# Mutating a nanobody against an AraC effector-binding protein

The target is a bacterial AraC effector-binding domain-containing protein.

Target sequence: MVQVALETVTPQVLAAVTDRVQIKDIPTAWEPALYQVKAFLAERTDLGGEGRQVFVYHHPTQRDQPMEIDFGIEVPKPFEPAGAVKCVSTPEGRVASATHIGSLKTLPQTHMAIHQWCAANGHGIGGFSWETYEWGDGPDPIKTEVRYLLR

Starting nanobody, the first baseline (both chains numbered sequentially): QVQLQESGGGLVQAGDSLRLSCTTSGSLRAFSKVGWFRQAPGEEREFGASITSRGKTKYADSVKGRFTISRDNAKNTVYLQMNSLKAEDTAVYYCAAALFASSTSDDSFYYWGQGTQVTVSS

Predicted structure:
Amino acid sequence: MVQVALETVTPQVLAAVTDRVQIKDIPTAWEPALYQVKAFLAERTDLGGEGRQVFVYHHPTQRDQPMEIDFGIEVPKPFEPAGAVKCVSTPEGRVASATHIGSLKTLPQTHMAIHQWCAANGHGIGGFSWETYEWGDGPDPIKTEVRYLLR
Amino acid sequence: QVQLQESGGGLVQAGDSLRLSCTTSGSLRAFSKVGWFRQAPGEEREFGASITSRGKTKYADSVKGRFTISRDNAKNTVYLQMNSLKAEDTAVYYCAAALFASSTSDDSFYYWGQGTQVTVSS
């Protein structure tokens, strides 16, 4: 049961690799990007290494354009970019959010629920969405927080 | 692209020991979890052992007490020390790695080596 909430969020700093991809290619595009971020963080113990995986989607202005995605990991503070790894932030402001429990195969249903909720409640979407992943350990389900920036 | 390469397999007698190595072409520290799986002829691939980047180990019941997994970050290498080998340990042994320490299925491991044969004769 997906419940959509209105909340106000502050930015979270990420170490990220940004790529422009067609939606169909996202399942293969994330791996080389996140490997680069993980390799960078492995050498930067001052930035932790236990941050959550965060994908930030920059919505295109035309539907046939590729999606710009920041494939990122949370870090506690800003840092100087290195190679392909950039210091970026999640958006701030009002969001529509929902927590997805379980299989990522059904994640699109959570996105749809947020879109439907926004339409029903008169909210416009502000061009960004992002997913924060909490990987389960052992039998624990994966939890994915999905957020859409509102206008 | 990151590659995993196993070495150290071979033919041994029951009761012998063998040490397998898995060397990464990239930084081993980038992986939250590295493990060994094995596949006997006609069987499904099964979990053997894993070690996290923080050093937490996990073993299948069939190998616990006989196998030890360890890692050397400076050499980008994970080892599987296999003692008191039995005929039922005969299998192809695969090294696998994951960027995140997620759930236990083999689909959480995105990087796989080619495998190394271990044959234990009676």
């Amino acid at each position: 049961m997906v419940q959509v909430a209105l909340e106000t969020v502050t930015p979270q700093v990420l170490a990220a690799v940004t790529d422009r991809v067609q939606i169909k290619d996202i399942p293969t595009a994330w791996e080389p990007a996140l490997y680069q971020v993980k390799a960078f963080l492995a050498e930067r113990t001052d930035l932790g290494g236990e941050g959550r995986q965060v994908f930030v989607y920059h919505h295109p202005t035309q539907r046939d354009q590729p999606m710009e995605i920041d494939f990122g990991i949370e870090v506690p503070k800003p840092f100087e970019p290195a190679g392909a790894v950039k210091c970026v932030s999640t958006p701030e402001g009002r969001v529509a959010s929902a927590t997805h429990i379980g299989s990522l195969k059904t994640l699109p249903q959570t996105h749809m629920a947020i879109h439907q909720w926004c339409a029903a409640n008169g909210h416009g979407i502000g061009g960004f969405s992002w997913e924060t992943y909490e990987w389960g350990d052992g039998p624990d389900p994966i939890k994915t927080e999905v957020r859409y920036l509102l206008r | 692209q990151v590659q995993l390469q196993e070495s150290g397999g071979g033919l041994v007698q029951a009761g012998d020991s063998l040490r397998l190595s898995c060397t990464t072409s990239g930084s081993l520290r980038a992986f939250s979890k590295v493990g060994w799986f094995r596949q006997a002829p006609g069987e499904e691939r099964e979990f053997g052992a894993s070690i996290t980047s923080r050093g937490k180990t996990k073993y299948a019941d069939s190998v616990k007490g006989r196998f030890t997994i360890s890692r050397d970050n400076a050499k980008n290498t994970v080892y599987l020390q296999m003692n008191s080998l039995k005929a039922e340990d005969t299998a192809v042994y695969y090294c696998a790695a994951a960027l995140f320490a997620s759930s236990t299925s083999d689909d959480s491991f995105y990087y796989w080596g080619q495998g190394t044969q271990v044959t234990v004769s009676s």

None of these binders has been made or tested; every structure and binding effect is a computed prediction.

## Trial 1: Ala101→Phe, Ser102→Arg, Tyr110→Lys, Tyr111→Arg

In the binder's CDR3 loop, Ala101 and Ser102 graze the target's Gly136. Tyr110 rests on the target's Trp30, and Tyr111 hydrogen-bonds to its Glu31. Is this variant a stronger binder than the baseline?

Prediction: No, much weaker. No reliable complex emerges. Trading two aromatic rings for flexible, charged chains may sacrifice packing.

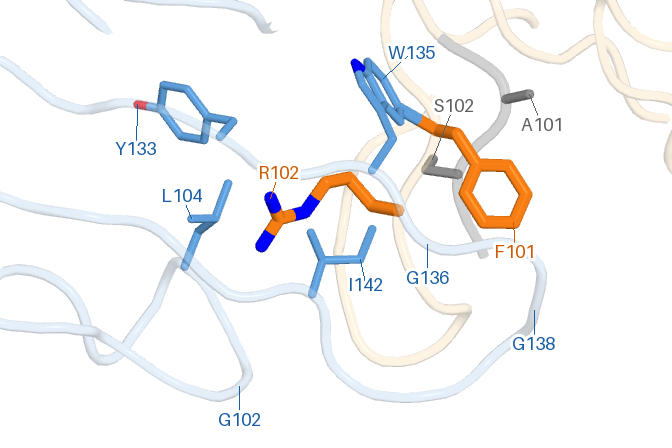
Ser102→Arg and Ala101→Phe near the target's Trp135 and Gly136, with old side chains gray, new ones orange and target residues blue. Throughout, dashed lines are the polar contacts of just the one model drawn; the text goes by what most predictions agree on, which may be fewer bonds.

## Trial 2: Leu99→Asn, Phe100→Arg, Ser102→Thr, Ser103→Asp

In CDR3, Leu99 lies against the target's Leu34 and Tyr35, and Phe100 against its Leu34, Lys38, Gln53, Ile73 and Trp135. Both serines make only glancing contact. Do these mutations damage binding?

Prediction: They do, severely. The binder has no dependable placement, perhaps because a largely nonpolar patch loses both hydrophobic partners at once.

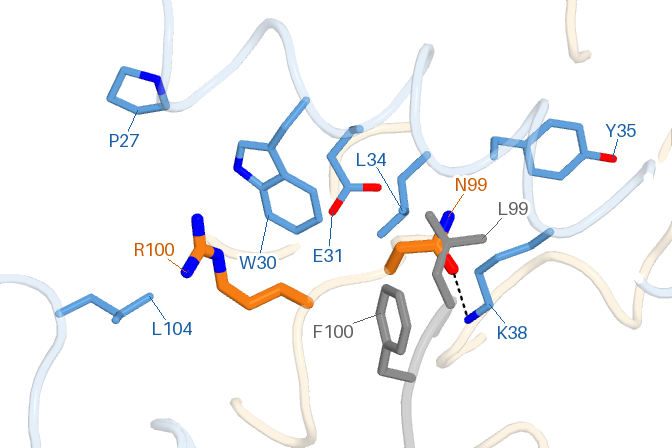
Leu99→Asn and Phe100→Arg with the target's Leu34, Tyr35 and Lys38.

## Trial 3: Gly26→Asp, Ser102→Arg, Ser103→Gly

Gly26 in CDR1 brushes the target's Tyr35, while both CDR3 serines skim its Gly136. Are these mutations a help, a hindrance or neither?

Prediction: A major hindrance. The docking becomes uncertain, which such light original contacts do not explain.

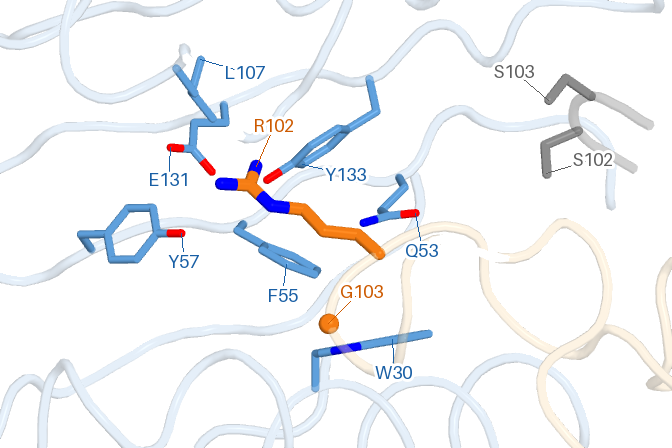
Ser102→Arg and Ser103→Gly, overlaid on the baseline pose, with the target's Trp30, Phe55 and Tyr133.

## Trial 4: Phe31→Val, Lys56→Tyr, Tyr111→Ile

Phe31 in CDR1 leans on the target's Tyr35, Lys56 in CDR2 just reaches its Asp137, and Tyr111 bonds to its Glu31. Does the variant bind more tightly or more loosely?

Prediction: Far more loosely. No convincing arrangement appears. Valine offers less surface than phenylalanine and isoleucine has no hydroxyl, so two helix contacts may suffer together.

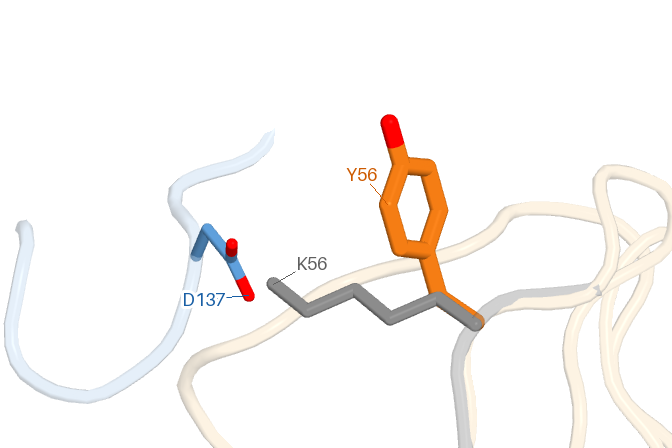
Lys56→Tyr, overlaid on the baseline pose, with the target's Asp137.

## Trial 5: Ala30→Tyr, Phe31→Trp

Ala30 in CDR1 nestles against the target's Tyr35, Lys38 and Ala39, and Phe31 shares that Tyr35. Can you order this variant without worrying about losing binding?

Prediction: No, binding likely drops sharply. The complex is not reliably defined. Enlarging two neighbors could crowd the target helix.

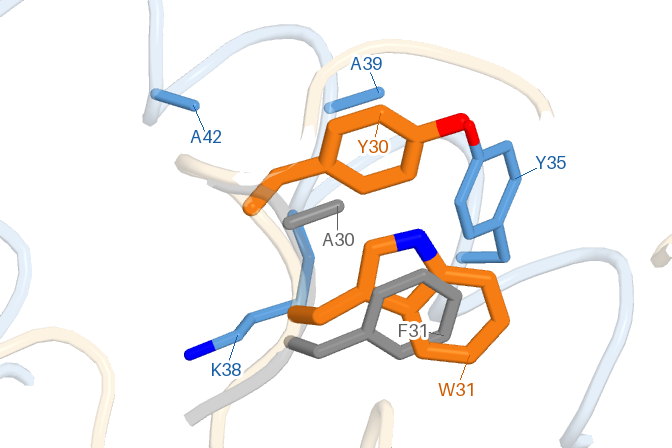
Ala30→Tyr and Phe31→Trp, overlaid on the baseline pose, with the target's Tyr35, Lys38 and Ala39.

## Trial 6: Ala30→Phe, Ser103→Lys, Tyr110→Val, Tyr111→Trp

Ala30 sits on the target helix, Ser103 grazes the target's Gly136 and Gly138, and the tyrosines meet its Trp30 and Glu31. Does this variant gain or lose affinity?

Prediction: It loses affinity. The binder shifts. Phe30 reaches the target's Ala42 and Lys103 forms a salt bridge with its Glu131, but Val110 loses steady contact and Trp111 hardly meets Glu31. The binder's Leu99 also leaves the target's Leu34. The new contacts apparently cannot repay these losses.

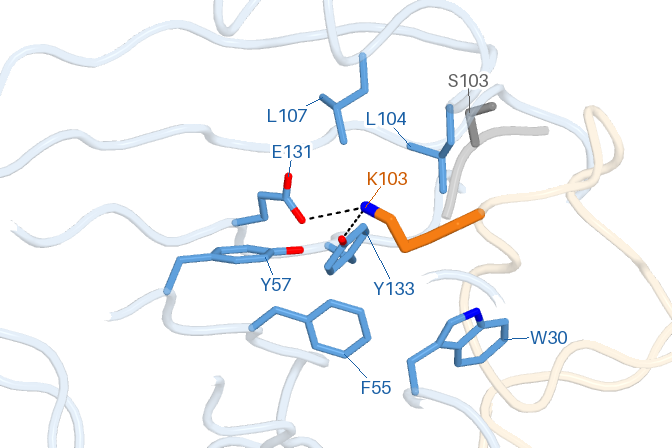
Ser103→Lys with the target's Phe55, Glu131 and Tyr133, the old binder overlaid on the new pose.

## Trial 7: Ser32→Ala, Lys56→Tyr, Ser102→Gly

Ser32 in CDR1 hydrogen-bonds to the target's Lys38; Lys56 and Ser102 lightly touch the target loop around Gly136. Is this variant stronger than the baseline?

Prediction: No, weaker. Ala32 cannot make that bond, Tyr56 finds no steady partner, and Gly102 only skims the loop. The binder's Ser27 also loses a backbone hydrogen bond. The missing hydroxyl at 32 is a plausible contributor.

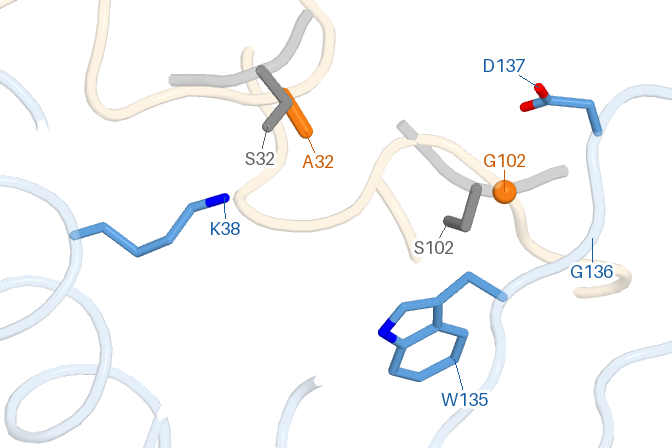
Ser102→Gly and Ser32→Ala with the target's Lys38, Trp135 and Gly136.

## Trial 8: Ser27→Met, Arg29→Tyr, Ala30→Asp, Phe100→Thr

In CDR1, Ser27 makes a backbone hydrogen bond to the target's Tyr35, and Arg29 pairs with its Glu43. Ala30 and Phe100 both contact its Lys38. Do these mutations harm binding?

Prediction: They do, badly. No trustworthy pose remains. Removing a salt bridge while pressing a charge against the helix may be too costly.

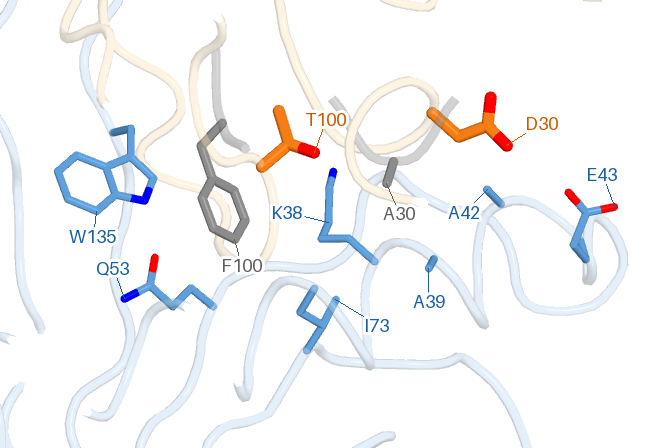
Phe100→Thr and Ala30→Asp, overlaid on the baseline pose, with the target's Lys38, Ala39 and Trp135.

## Trial 9: Ser32→Asp, Leu99→Lys, Tyr111→His

Ser32 and the backbone of Leu99 both hydrogen-bond to the target's Lys38, while Tyr111 engages its Glu31. What is your verdict: help, hindrance or neither?

Prediction: A serious hindrance. The binder's position is unresolved. Aspartate might complement the target's Lys38, but lysine at 99 would bring a like charge beside it, on a mostly nonpolar surface.

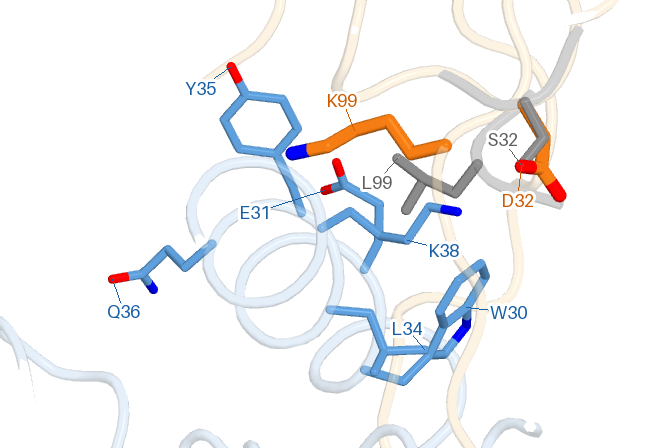
Leu99→Lys and Ser32→Asp, overlaid on the baseline pose, with the target's Leu34, Tyr35 and Lys38.

## Trial 10: Gly26→Ser, Ser103→Ala, Thr104→Val, Tyr110→Arg

Gly26 brushes the target's Tyr35, Ser103 and Thr104 graze its Gly138, and Tyr110 rests on its Trp30. Is binding tighter or looser than in the baseline?

Prediction: Much looser. No credible complex forms. Position 110 has the only substantial contact here, making its new charge a suspect, though an unproven one.

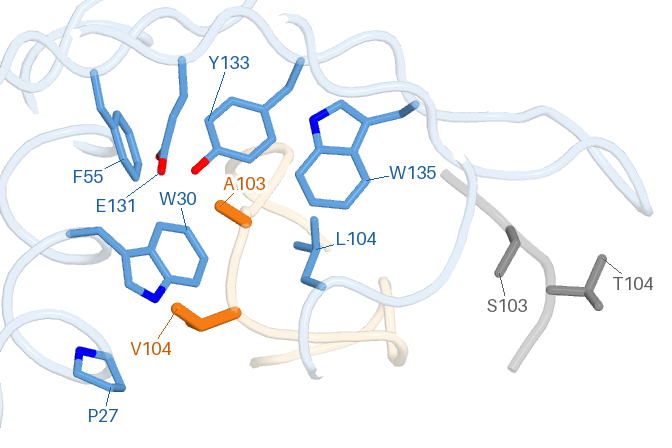
Ser103→Ala and Thr104→Val, overlaid on the baseline pose, with the target's Trp30, Tyr133 and Trp135.

## Trial 11: Lys56→Asn, Leu99→Arg, Phe100→Leu, Tyr111→Phe

Lys56 just reaches the target's Asp137, Leu99 and Phe100 cover its Leu34, and Tyr111 bonds to its Glu31. Could you order this one without fear of losing binding?

Prediction: No, expect a steep drop. The pose is unreliable. Arginine probably suits the nonpolar site at 99 poorly, and Phe111 lacks tyrosine's hydrogen-bonding hydroxyl.

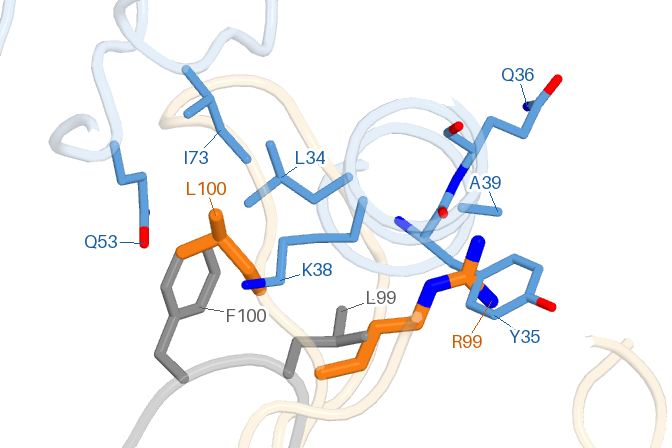
Phe100→Leu and Leu99→Arg, overlaid on the baseline pose, with the target's Leu34, Tyr35 and Lys38.

## Trial 12: Arg29→Met, Ala30→Tyr, Arg54→Lys, Tyr110→Leu

Arg29 and CDR2's Arg54 form salt bridges with the target's Glu43 and Glu50, respectively. Ala30 and Tyr110 lie against the target helix. Is affinity gained or lost?

Prediction: Much is lost. No clear docking emerges. Methionine cannot keep a salt bridge, and a ring at 30 may again be too bulky.

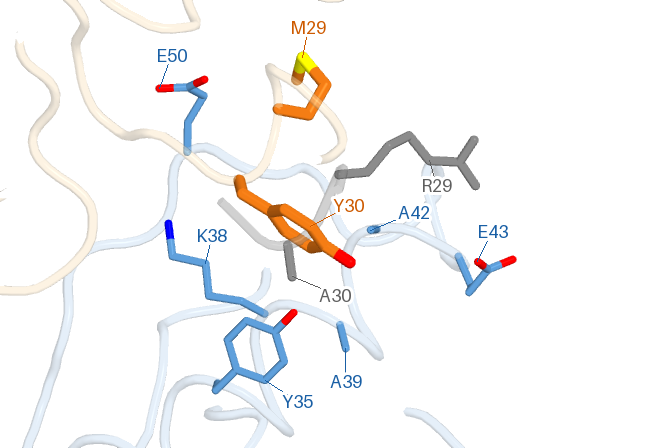
Ala30→Tyr and Arg29→Met with the target's Tyr35, Ala39 and Glu43.

## Trial 13: Ala30→Val, Phe100→Asn

Ala30 contacts the target's Tyr35, Lys38 and Ala39; Phe100 spans its Leu34, Lys38, Gln53, Ile73 and Trp135. Is this variant a stronger binder than the baseline?

Prediction: Yes, stronger, and it becomes the baseline. Val30 keeps alanine's partners, perhaps filling the space more snugly. Asn100 hydrogen-bonds to the target's Gln53, and the binder's Lys56 gains a salt bridge with its Asp137. Neither mutation can be credited alone, but the ring at 100 appears dispensable despite its many contacts.

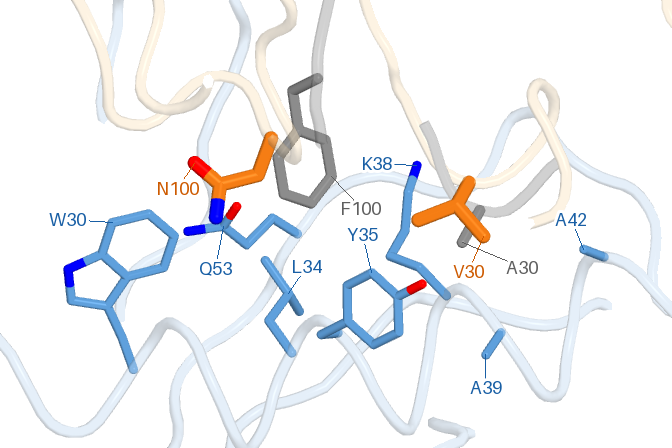
Phe100→Asn and Ala30→Val with the target's Tyr35, Lys38 and Gln53.

## Trial 14: Lys58→Tyr, Ser103→Gly, Tyr110→Gln

Lys58 in CDR2 grazes the target's Gly138, Ser103 now has no steady partner, and Tyr110 lies on the target's Trp30 and Glu31. Do these mutations damage binding?

Prediction: They don't; binding improves, and all three carry forward. Tyr58 covers the target's Asp137, Gly138 and Pro139, where a flat ring plausibly suits the exposed glycine and proline. Gln110 keeps both partners, and Gly103 brushes the target's Gly138. The binder's Ser102 gains contact with the target's Ile142, although Asn100 loses its hydrogen bond.

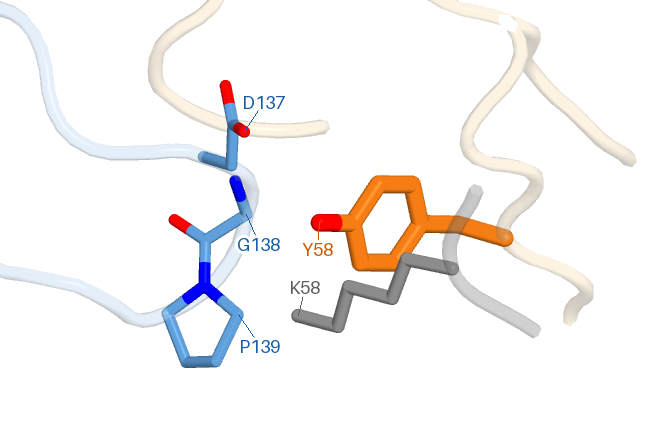
Lys58→Tyr with the target's Asp137, Gly138 and Pro139.

## Trial 15: Lys56→Arg, Ala101→Pro, Thr104→Tyr, Asp106→Glu

Ala101 skims the target loop from Trp135 to Gly138; the other three currently make no steady contact. Would you call these mutations a help, a hindrance or neither?

Prediction: A help, and all four join the baseline. Pro101 meets the target's Trp135 and shares a backbone hydrogen bond with its Gly138. Tyr104 covers the target's Gly138 and Pro139, and the binder's Ser102 bonds to the target's Gly136 backbone. Arg56 barely reaches the target, and Glu106 stays free. Proline may stiffen CDR3 while tyrosine widens its footprint.

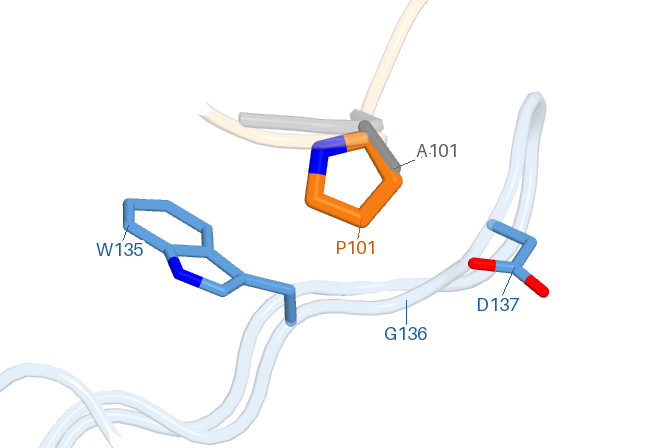
Ala101→Pro with the target's Trp135, Gly136 and Asp137.

## Trial 16: Arg54→Tyr, Tyr58→Phe

Arg54 now lacks a steady partner, while Tyr58 lies over the target's Asp137, Gly138 and Pro139. Does this variant bind more tightly or more loosely?

Prediction: Neither; it binds about as well, so the baseline stays. Phe58 keeps the same contacts, suggesting the ring matters more than the hydroxyl. Tyr54 hydrogen-bonds to the target's Asp137 and the binder's Arg56 pairs with its Asp140, without net benefit.

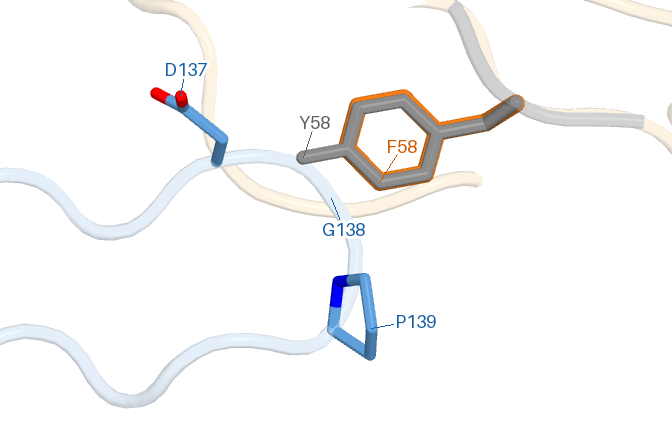
Tyr58→Phe with the target's Asp137, Gly138 and Pro139.

## Trial 17: Phe31→Tyr, Ser32→Ala, Leu99→Phe, Asp107→Asn

Phe31 leans on the target's Tyr35, and Ser32 bonds to its Lys38. Leu99 spans the target's Trp30, Glu31, Leu34, Tyr35 and Lys38, while CDR3's Asp107 grazes its Lys105. Can you order this variant without risking binding?

Prediction: No, binding likely falls sharply. Tyr31 scarcely reaches the target's Tyr35, and Ala32 and Asn107 lose steady contact. Phe99 retains most of leucine's partners but loses its backbone hydrogen bond. With both bonds to the target's Lys38 gone, the helix is probably less well anchored.

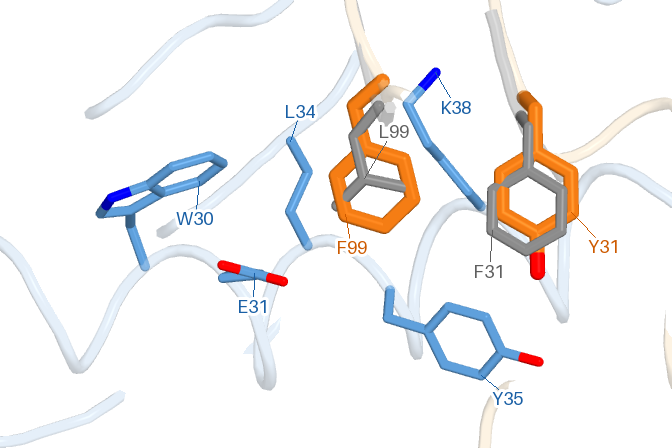
Leu99→Phe and Phe31→Tyr with the target's Leu34, Tyr35 and Lys38.

## Trial 18: Ser27→Pro, Ser32→Thr, Arg56→Gln, Tyr58→Asn

Ser27 and Arg56 graze the target's Ala42 and Asp137, respectively. Ser32 bonds to its Lys38, and Tyr58 covers the loop around its Gly138. Does this variant gain or lose affinity?

Prediction: It loses affinity. Thr32 keeps the hydrogen bond, and Pro27 and Gln56 remain peripheral, but Asn58 loses steady contact. The binder's Ser102 and Gly103 also lose their bonds to the target's backbone, suggesting the ring at 58 helps hold that loop against CDR3.

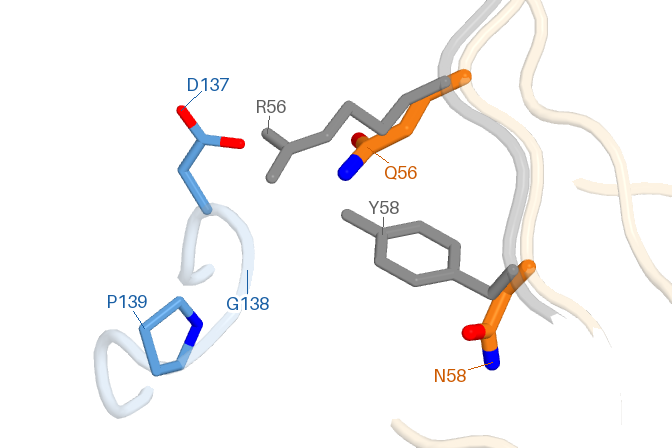
Tyr58→Asn and Arg56→Gln with the target's Asp137, Gly138 and Pro139.

## The resulting design

The best design combines the mutations of trials 13, 14 and 15. It is predicted to bind far better than the starting nanobody, with a confidently modelled interface.

Final sequence: QVQLQESGGGLVQAGDSLRLSCTTSGSLRVFSKVGWFRQAPGEEREFGASITSRGRTYYADSVKGRFTISRDNAKNTVYLQMNSLKAEDTAVYYCAAALNPSGYSEDSFQYWGQGTQVTVSS

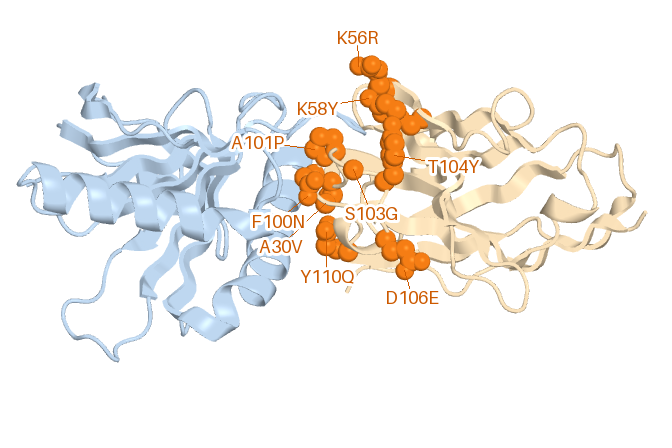
The whole final complex, with the target pale blue, the binder pale orange and side chains that differ from the start as orange spheres.

## What this target wants

The predictions favor gripping two target surfaces, though grouped mutations make each single preference an inference.

Along the target helix from Trp30 to Ala39, they favor a compact hydrophobic residue at binder position 30, phenylalanine at 31 and leucine at 99. A small hydroxyl side chain at 32 holds the target's Lys38, and tyrosine at 111 holds its Glu31. Neutral, polar glutamine can serve at 110.

On the target loop from Trp135 to Ile142, they favor aromatic rings at binder positions 58 and 104 over the target's Gly138 and Pro139. Asparagine at 100 and proline at 101 meet its Trp135, while Pro101, Ser102 and Gly103 hydrogen-bond to the loop's backbone.

The predictions argue against rings at 30, positive charges at 99 or 110, and losing the ring at 58. Every variant replacing the binder's Phe31, Leu99 or Tyr111 fares worse in the modelling, so these are best left alone.